Mutating a minibinder against an RNA methyltransferase

The target is an RNA methyltransferase from Tetraodon nigroviridis, or possibly one domain of it.

Target sequence: LDQVLHLQAGDAGVVRLFSRVYQSLTPGGLFILQAQPWSRYNRSKRASETTFRHFRKVRLKPDQFTSYLTESVGFSSYRLLTHTGRKPARTGKQRPVYLFYKGPAHRK

Starting binder sequence: MLVREVIIIVNGKIYRIRIVRKDDPNPFVEIILEEIEPDGSVSAVFVDPASEEAEEPVIKAAEKILKRIEKQ

Backbone model:
Amino acid sequence: LDQVLHLQAGDAGVVRLFSRVYQSLTPGGLFILQAQPWSRYNRSKRASETTFRHFRKVRLKPDQFTSYLTESVGFSSYRLLTHTGRKPARTGKQRPVYLFYKGPAHRK
Amino acid sequence: MLVREVIIIVNGKIYRIRIVRKDDPNPFVEIILEEIEPDGSVSAVFVDPASEEAEEPVIKAAEKILKRIEKQ
């Protein structure tokens, strides 16, 4: 998920996208997600009036995707596959790639 | 028969990988890669046969996609 798409659609658009991904996957399916660092969001915030309005309201930040997808959407677990970008990870400039697992039907 | 499905979202692009088991005459799997446009339409389809052990080919296919995206 890149920052341009997130800022154009807002948190609501991202939440809907994550839910649709989860729902469309068969049990045992996989979801691979690349996240962008917050610095890329900050650089893109003024691309339009819409992106700036959404930027100020972002609550679902990239570093929260793993918890949101497992705790709220219902993926059973995840692991880090790799980074795309500069190392080491401490600069906050990395673009991590996660693998999420869809387990059996979610229990309510 | 669908064995595994993977959805990949990277750099604003959506890809879907399906692994389908065939059993004629011997068991094998086909890996079907689709690029999905924002409107839900499929813009590209690629099919490649693979031997057993569907999970390893899935990971390898995902890695190839990630490497191509990094070059862009």

All structures and binding effects here are computed rather than measured, and they may be mistaken.

The first variant combines E5L and I7K on the binder's first strand and is predicted to weaken binding greatly. In the parent sequence, Glu5 rests against target Leu25, while Ile7 sits among target Val21, Leu25 and Phe31. The variant has no reliable pose, but a charged lysine probably suits that greasy patch poorly.

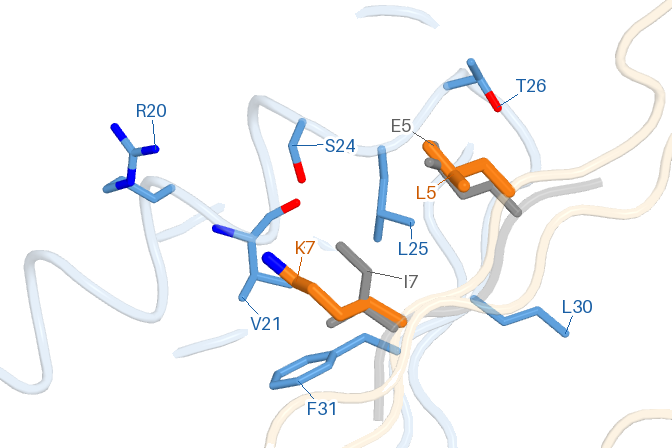
E5L and I7K overlaid on the parent pose near target Val21, Leu25 and Phe31, with old side chains gray, new ones orange and target residues blue. Throughout, dashed lines are the polar contacts of just the one model drawn; the text counts only contacts that most of the models share.

I7T alone is predicted to weaken binding. Threonine branches like isoleucine but is smaller and would bring a hydroxyl to the same nonpolar patch. That explanation is tentative, since this variant cannot be placed with confidence either.

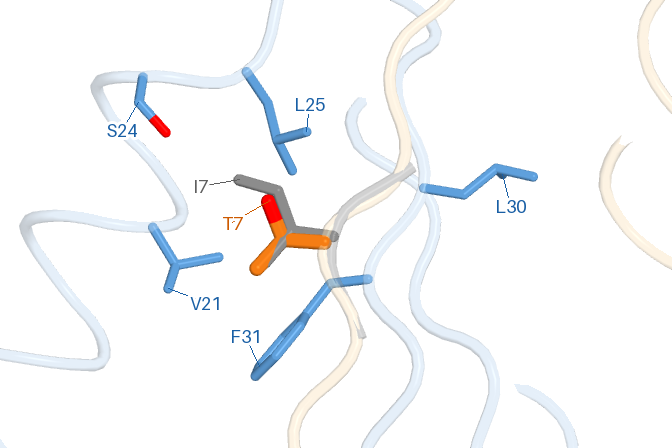
I7T beside target Val21, Leu25 and Phe31.

I14Y, on the second strand, leaves predicted binding about the same. Binder Ile14 only grazes target Leu17, whereas the larger tyrosine reaches target Leu1. Elsewhere, binder Glu70 loses target Thr84, perhaps offsetting the gain. The mutation is not kept.

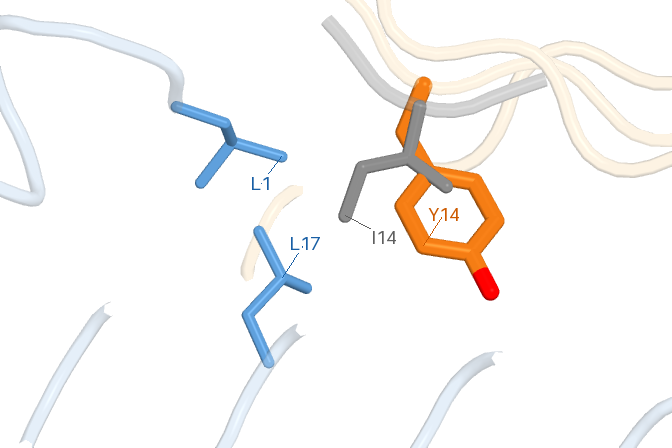
I14Y with target Leu1 and Leu17.

Together, I7V and V58K are predicted to weaken binding. Valine trims a carbon from binder Ile7, and lysine puts a charge where Val58, on the binder's second helix, meets target Leu30. Either could cost hydrophobic packing, and no dependable pose emerges.

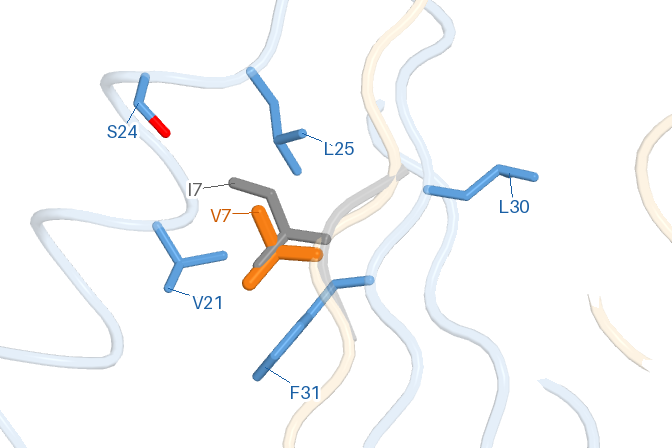
I7V near target Val21, Leu25 and Phe31.

With E5H, predicted binding is essentially unchanged. Binder Glu5 packs against target Leu25 and shares a backbone hydrogen bond with target Leu30, while histidine merely brushes that region. New contacts elsewhere, with target Leu1 and Asp2, may compensate. The parent sequence stays as it is.

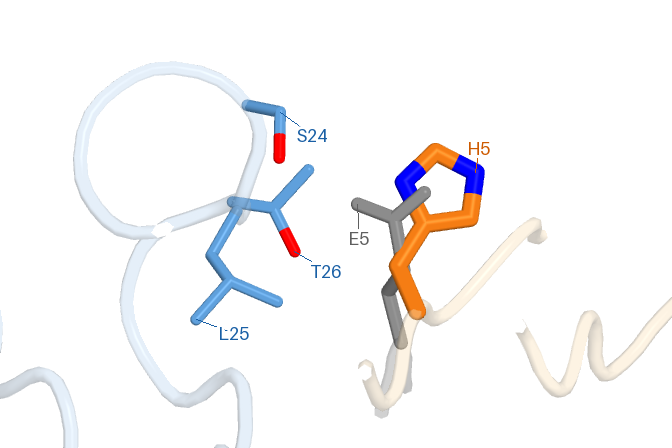
E5H alongside target Ser24, Leu25 and Thr26.

I7A is predicted to strengthen binding. Alanine gives up target Val21 and Phe31 but keeps target Leu25 and the backbone hydrogen bonds to target Leu30 and Ile32. The binder shifts: its Glu5 now hydrogen bonds to target Thr26, and its Ile9 reaches target Phe18 and Val21, at the cost of some contacts with target Ile32 and Leu33. The small side chain may let the binder settle more favorably. This becomes the parent sequence.

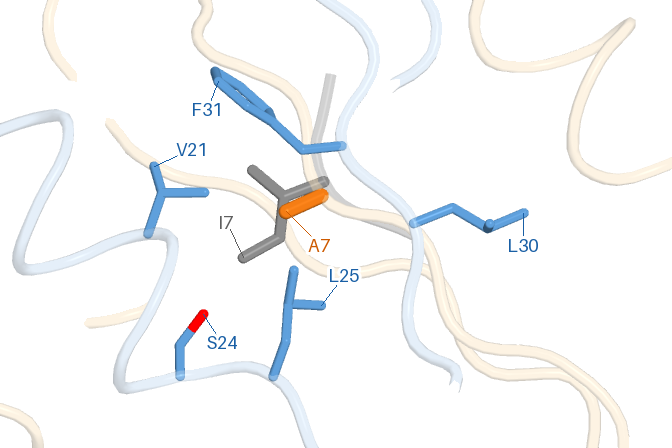
I7A among target Val21, Leu25 and Phe31.

Combining A7I, I14V and E37L is predicted to weaken binding. Ile7 regains its earlier partners, but the binder shifts and its Glu5 loses a hydrogen bond to target Thr26. In the parent sequence, Ile14 lies against Leu17, Arg20 and Val21 of a target helix, and third-strand Glu37 bonds through its backbone to that arginine. Neither replacement holds a steady contact, so a looser grip on the helix may be responsible.

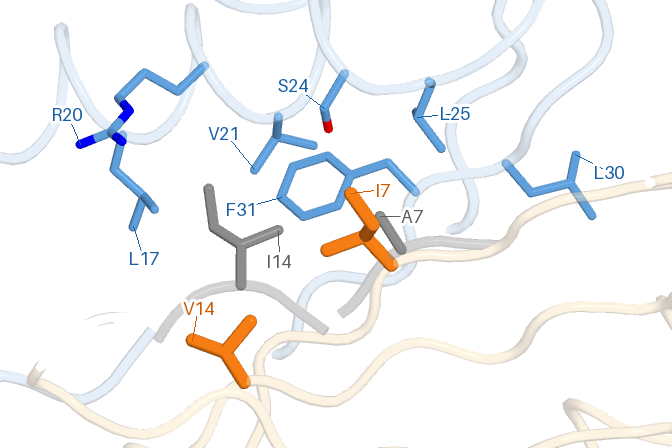
A7I and I14V with target Leu17, Arg20, Val21 and Leu25.

A7P with I32P is predicted to weaken binding. Binder Pro7 touches the hydrophobic patch, but proline has no amide hydrogen to donate, and the backbone bond to target Leu30 disappears. The pose moves, and binder Glu5 loses target Leu25 and Thr26. Binder position 32 has no stable contact before or after, though proline could disturb the third strand.

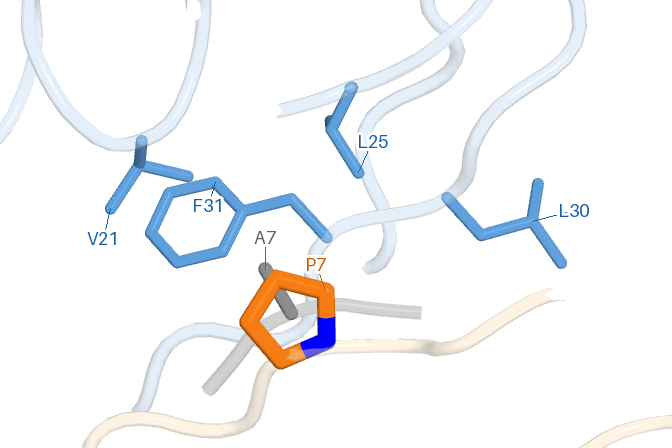
A7P next to target Val21, Leu25, Leu30 and Phe31.

The variant carrying E5R, A7D and E70D is predicted to weaken binding sharply. In the parent sequence, Glu5 hydrogen bonds to target Thr26, Ala7 touches target Leu25, and second-helix Glu70 forms a salt bridge with target Arg95. No trustworthy pose remains. Reversing a charge, burying a carboxylate and shortening a salt bridge partner could each contribute.

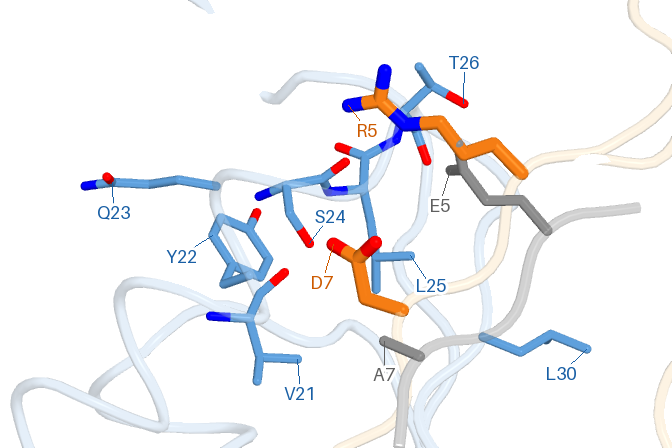
A7D and E5R overlaid on the parent pose near target Val21, Leu25 and Thr26.

K64R makes no appreciable difference to predicted binding and is not kept. Both residues are positively charged, and neither engages the target steadily from this spot on the second helix.

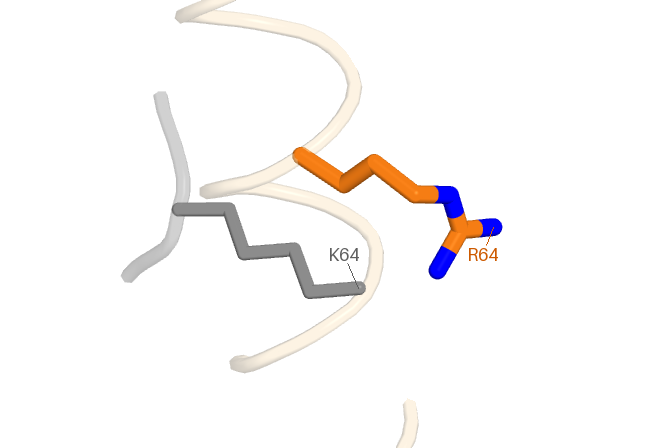
K64R, with no target residue close enough to draw.

Pairing A7I with L66K is predicted to strengthen binding greatly, and both mutations join the parent sequence. Binder Ile7 now covers target Val21, Ser24, Leu25 and Phe31 while the pose holds. On the second helix, Leu66 skims target Ile32, and its lysine replacement only skims target Gln34.

Because Ile7 is restored, this variant differs from the starting binder by L66K alone. Lysine's faint contact does not explain that advantage. However, Leu66 packs against target Val97 in the starting pose, so removing it may favor the newer arrangement.

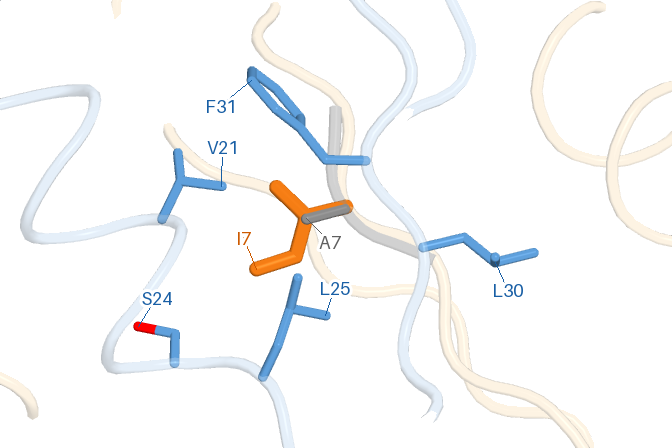
A7I beside target Val21, Ser24, Leu25 and Phe31.

I9L, N11D and P57D together are predicted to strengthen binding, and all three are carried forward. On the first strand, Leu9 keeps target Leu17 and Phe31 but releases target Val21. In the binder's loops, Asp11 grazes target Leu5 just as asparagine does, and position 57 still has no steady contact. Binder Ile36 and Pro38 make new contacts with target Arg20, replacing earlier backbone bonds. This rearrangement may help, but no single mutation can take the credit.

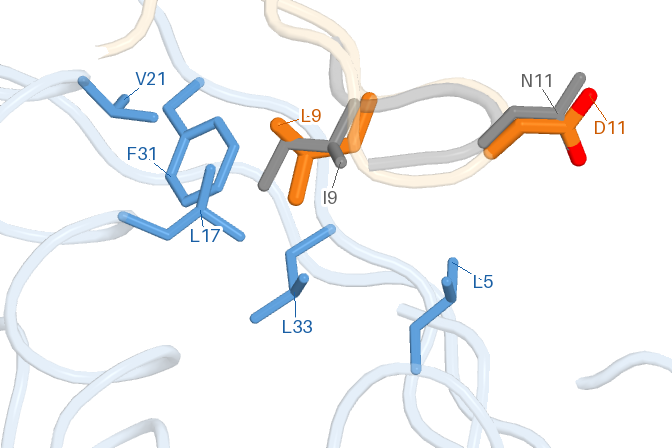
I9L and N11D with target Leu5, Leu17, Val21 and Phe31.

Introducing I7P, I14P and K66L is predicted to weaken binding severely. Binder Pro7 loses the backbone bond to target Leu30, and Pro14 gives up Ile14's hold on the target helix. The pose shifts, with binder Leu66 against target Thr84 and Val97 and binder Glu5 no longer bonded to target Thr26. Two strand prolines are plausible culprits, though the returning leucine may also matter.

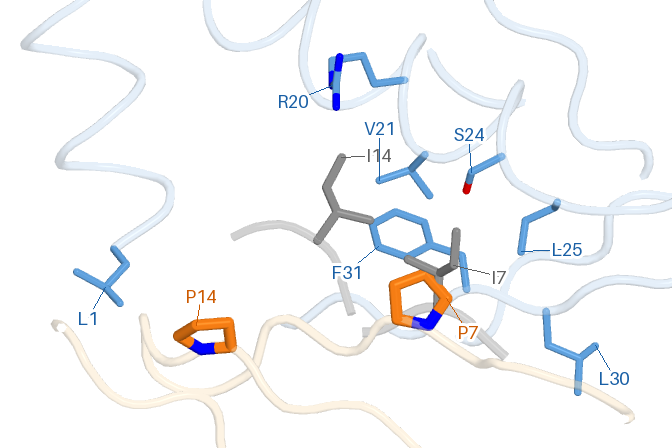
I7P and I14P near target Arg20, Val21, Leu25 and Leu30.

A variant with I7L, E37R and K66Y is predicted to weaken binding by a wide margin. Binder Leu7 keeps the backbone bonds but loses target Ser24 and Phe31, and Arg37 drops a faint contact with the like-charged target Arg20. Binder Tyr66 gains target Ile32, Thr84 and Val97, plus a hydrogen bond to target Gln34. Yet the binder moves, and its Ile14 loses target Leu17 and Arg20. The new packing seems a poor trade for those helix contacts.

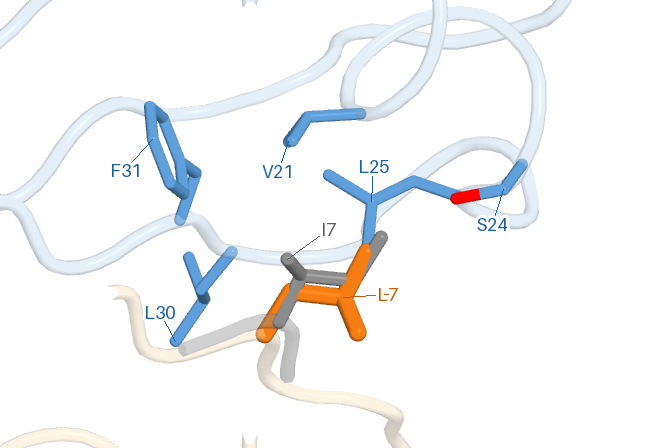
I7L among target Val21, Ser24, Leu25 and Phe31.

On its own, I14F is predicted to weaken binding greatly. Phenylalanine retains target Leu17 and Val21 but loses target Arg20. Its neighbors suffer too: binder Leu9 leaves target Leu17, and binder Ile36 leaves target Arg20 and Ser24. The ring is probably too bulky for this cluster. Tyrosine is tolerated in the starting pose, but there position 14 hardly meets the helix.

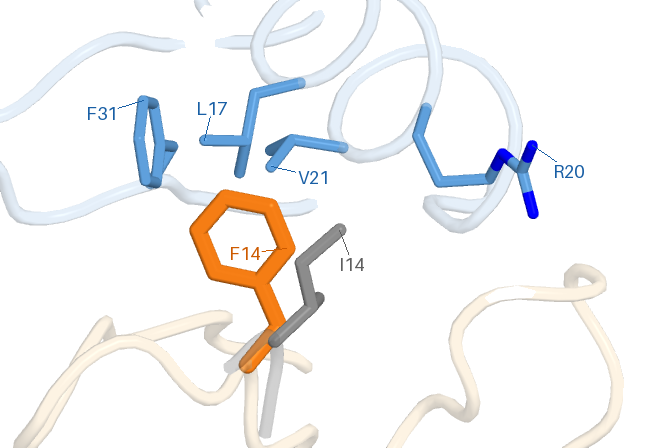
I14F with target Leu17, Arg20, Val21 and Phe31.

The first-strand mutations L2M, E5D and L9A are predicted to weaken binding sharply. Binder Asp5 preserves the glutamate's contacts, and Met2 loses only a light touch on target Thr26. Binder Ala9 no longer reaches target Leu17 or Phe31, while binder Ile14 and Ile36 both lose packing against target Arg20. A gap at position 9 is the likeliest cause, although it is not tested alone.

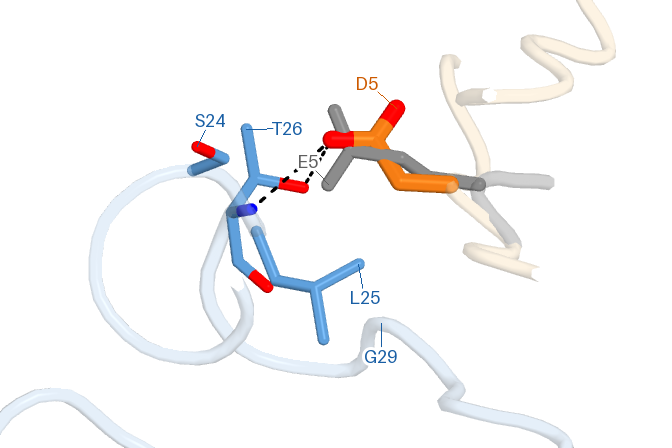
E5D beside target Ser24, Leu25, Thr26 and Gly29.

The best design overall carries I9L, N11D, P57D and L66K, and is predicted to bind much more strongly than the starting binder, with a confidently modelled interface.

Final binder sequence: MLVREVIILVDGKIYRIRIVRKDDPNPFVEIILEEIEPDGSVSAVFVDPASEEAEEDVIKAAEKIKKRIEKQ

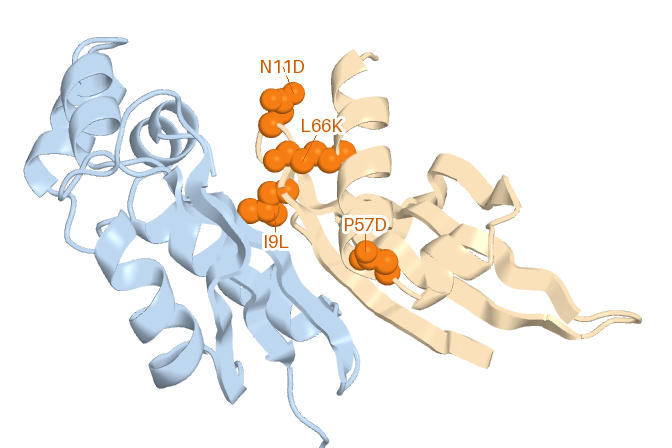
The final complex, with the target pale blue, the binder pale orange and side chains that differ from the start as orange spheres.

The predictions favor a binder whose first strand pairs with the backbone of target Leu30 and Ile32 while hydrophobic side chains cover the neighboring helix. Binder position 7 suits isoleucine against target Val21, Leu25 and Phe31, although alanine does better while position 66 is leucine. Position 9 suits leucine or isoleucine against target Leu17 and Phe31. Isoleucines at binder positions 14 and 36 hold the helix around target Arg20, and an acidic side chain at position 5 hydrogen bonds to target Thr26. Binder Val6, Ile8 and Ile59 add nonpolar cover over target Ile32.

At position 66, the predictions prefer lysine to leucine, apparently for the pose it permits. They disfavor variants with polar or charged residues at position 7, proline in the strands, phenylalanine at a tightly packed position 14, or alanine at position 9. Extra contacts elsewhere seem to be worth little if they cost the binder its hold on the target helix.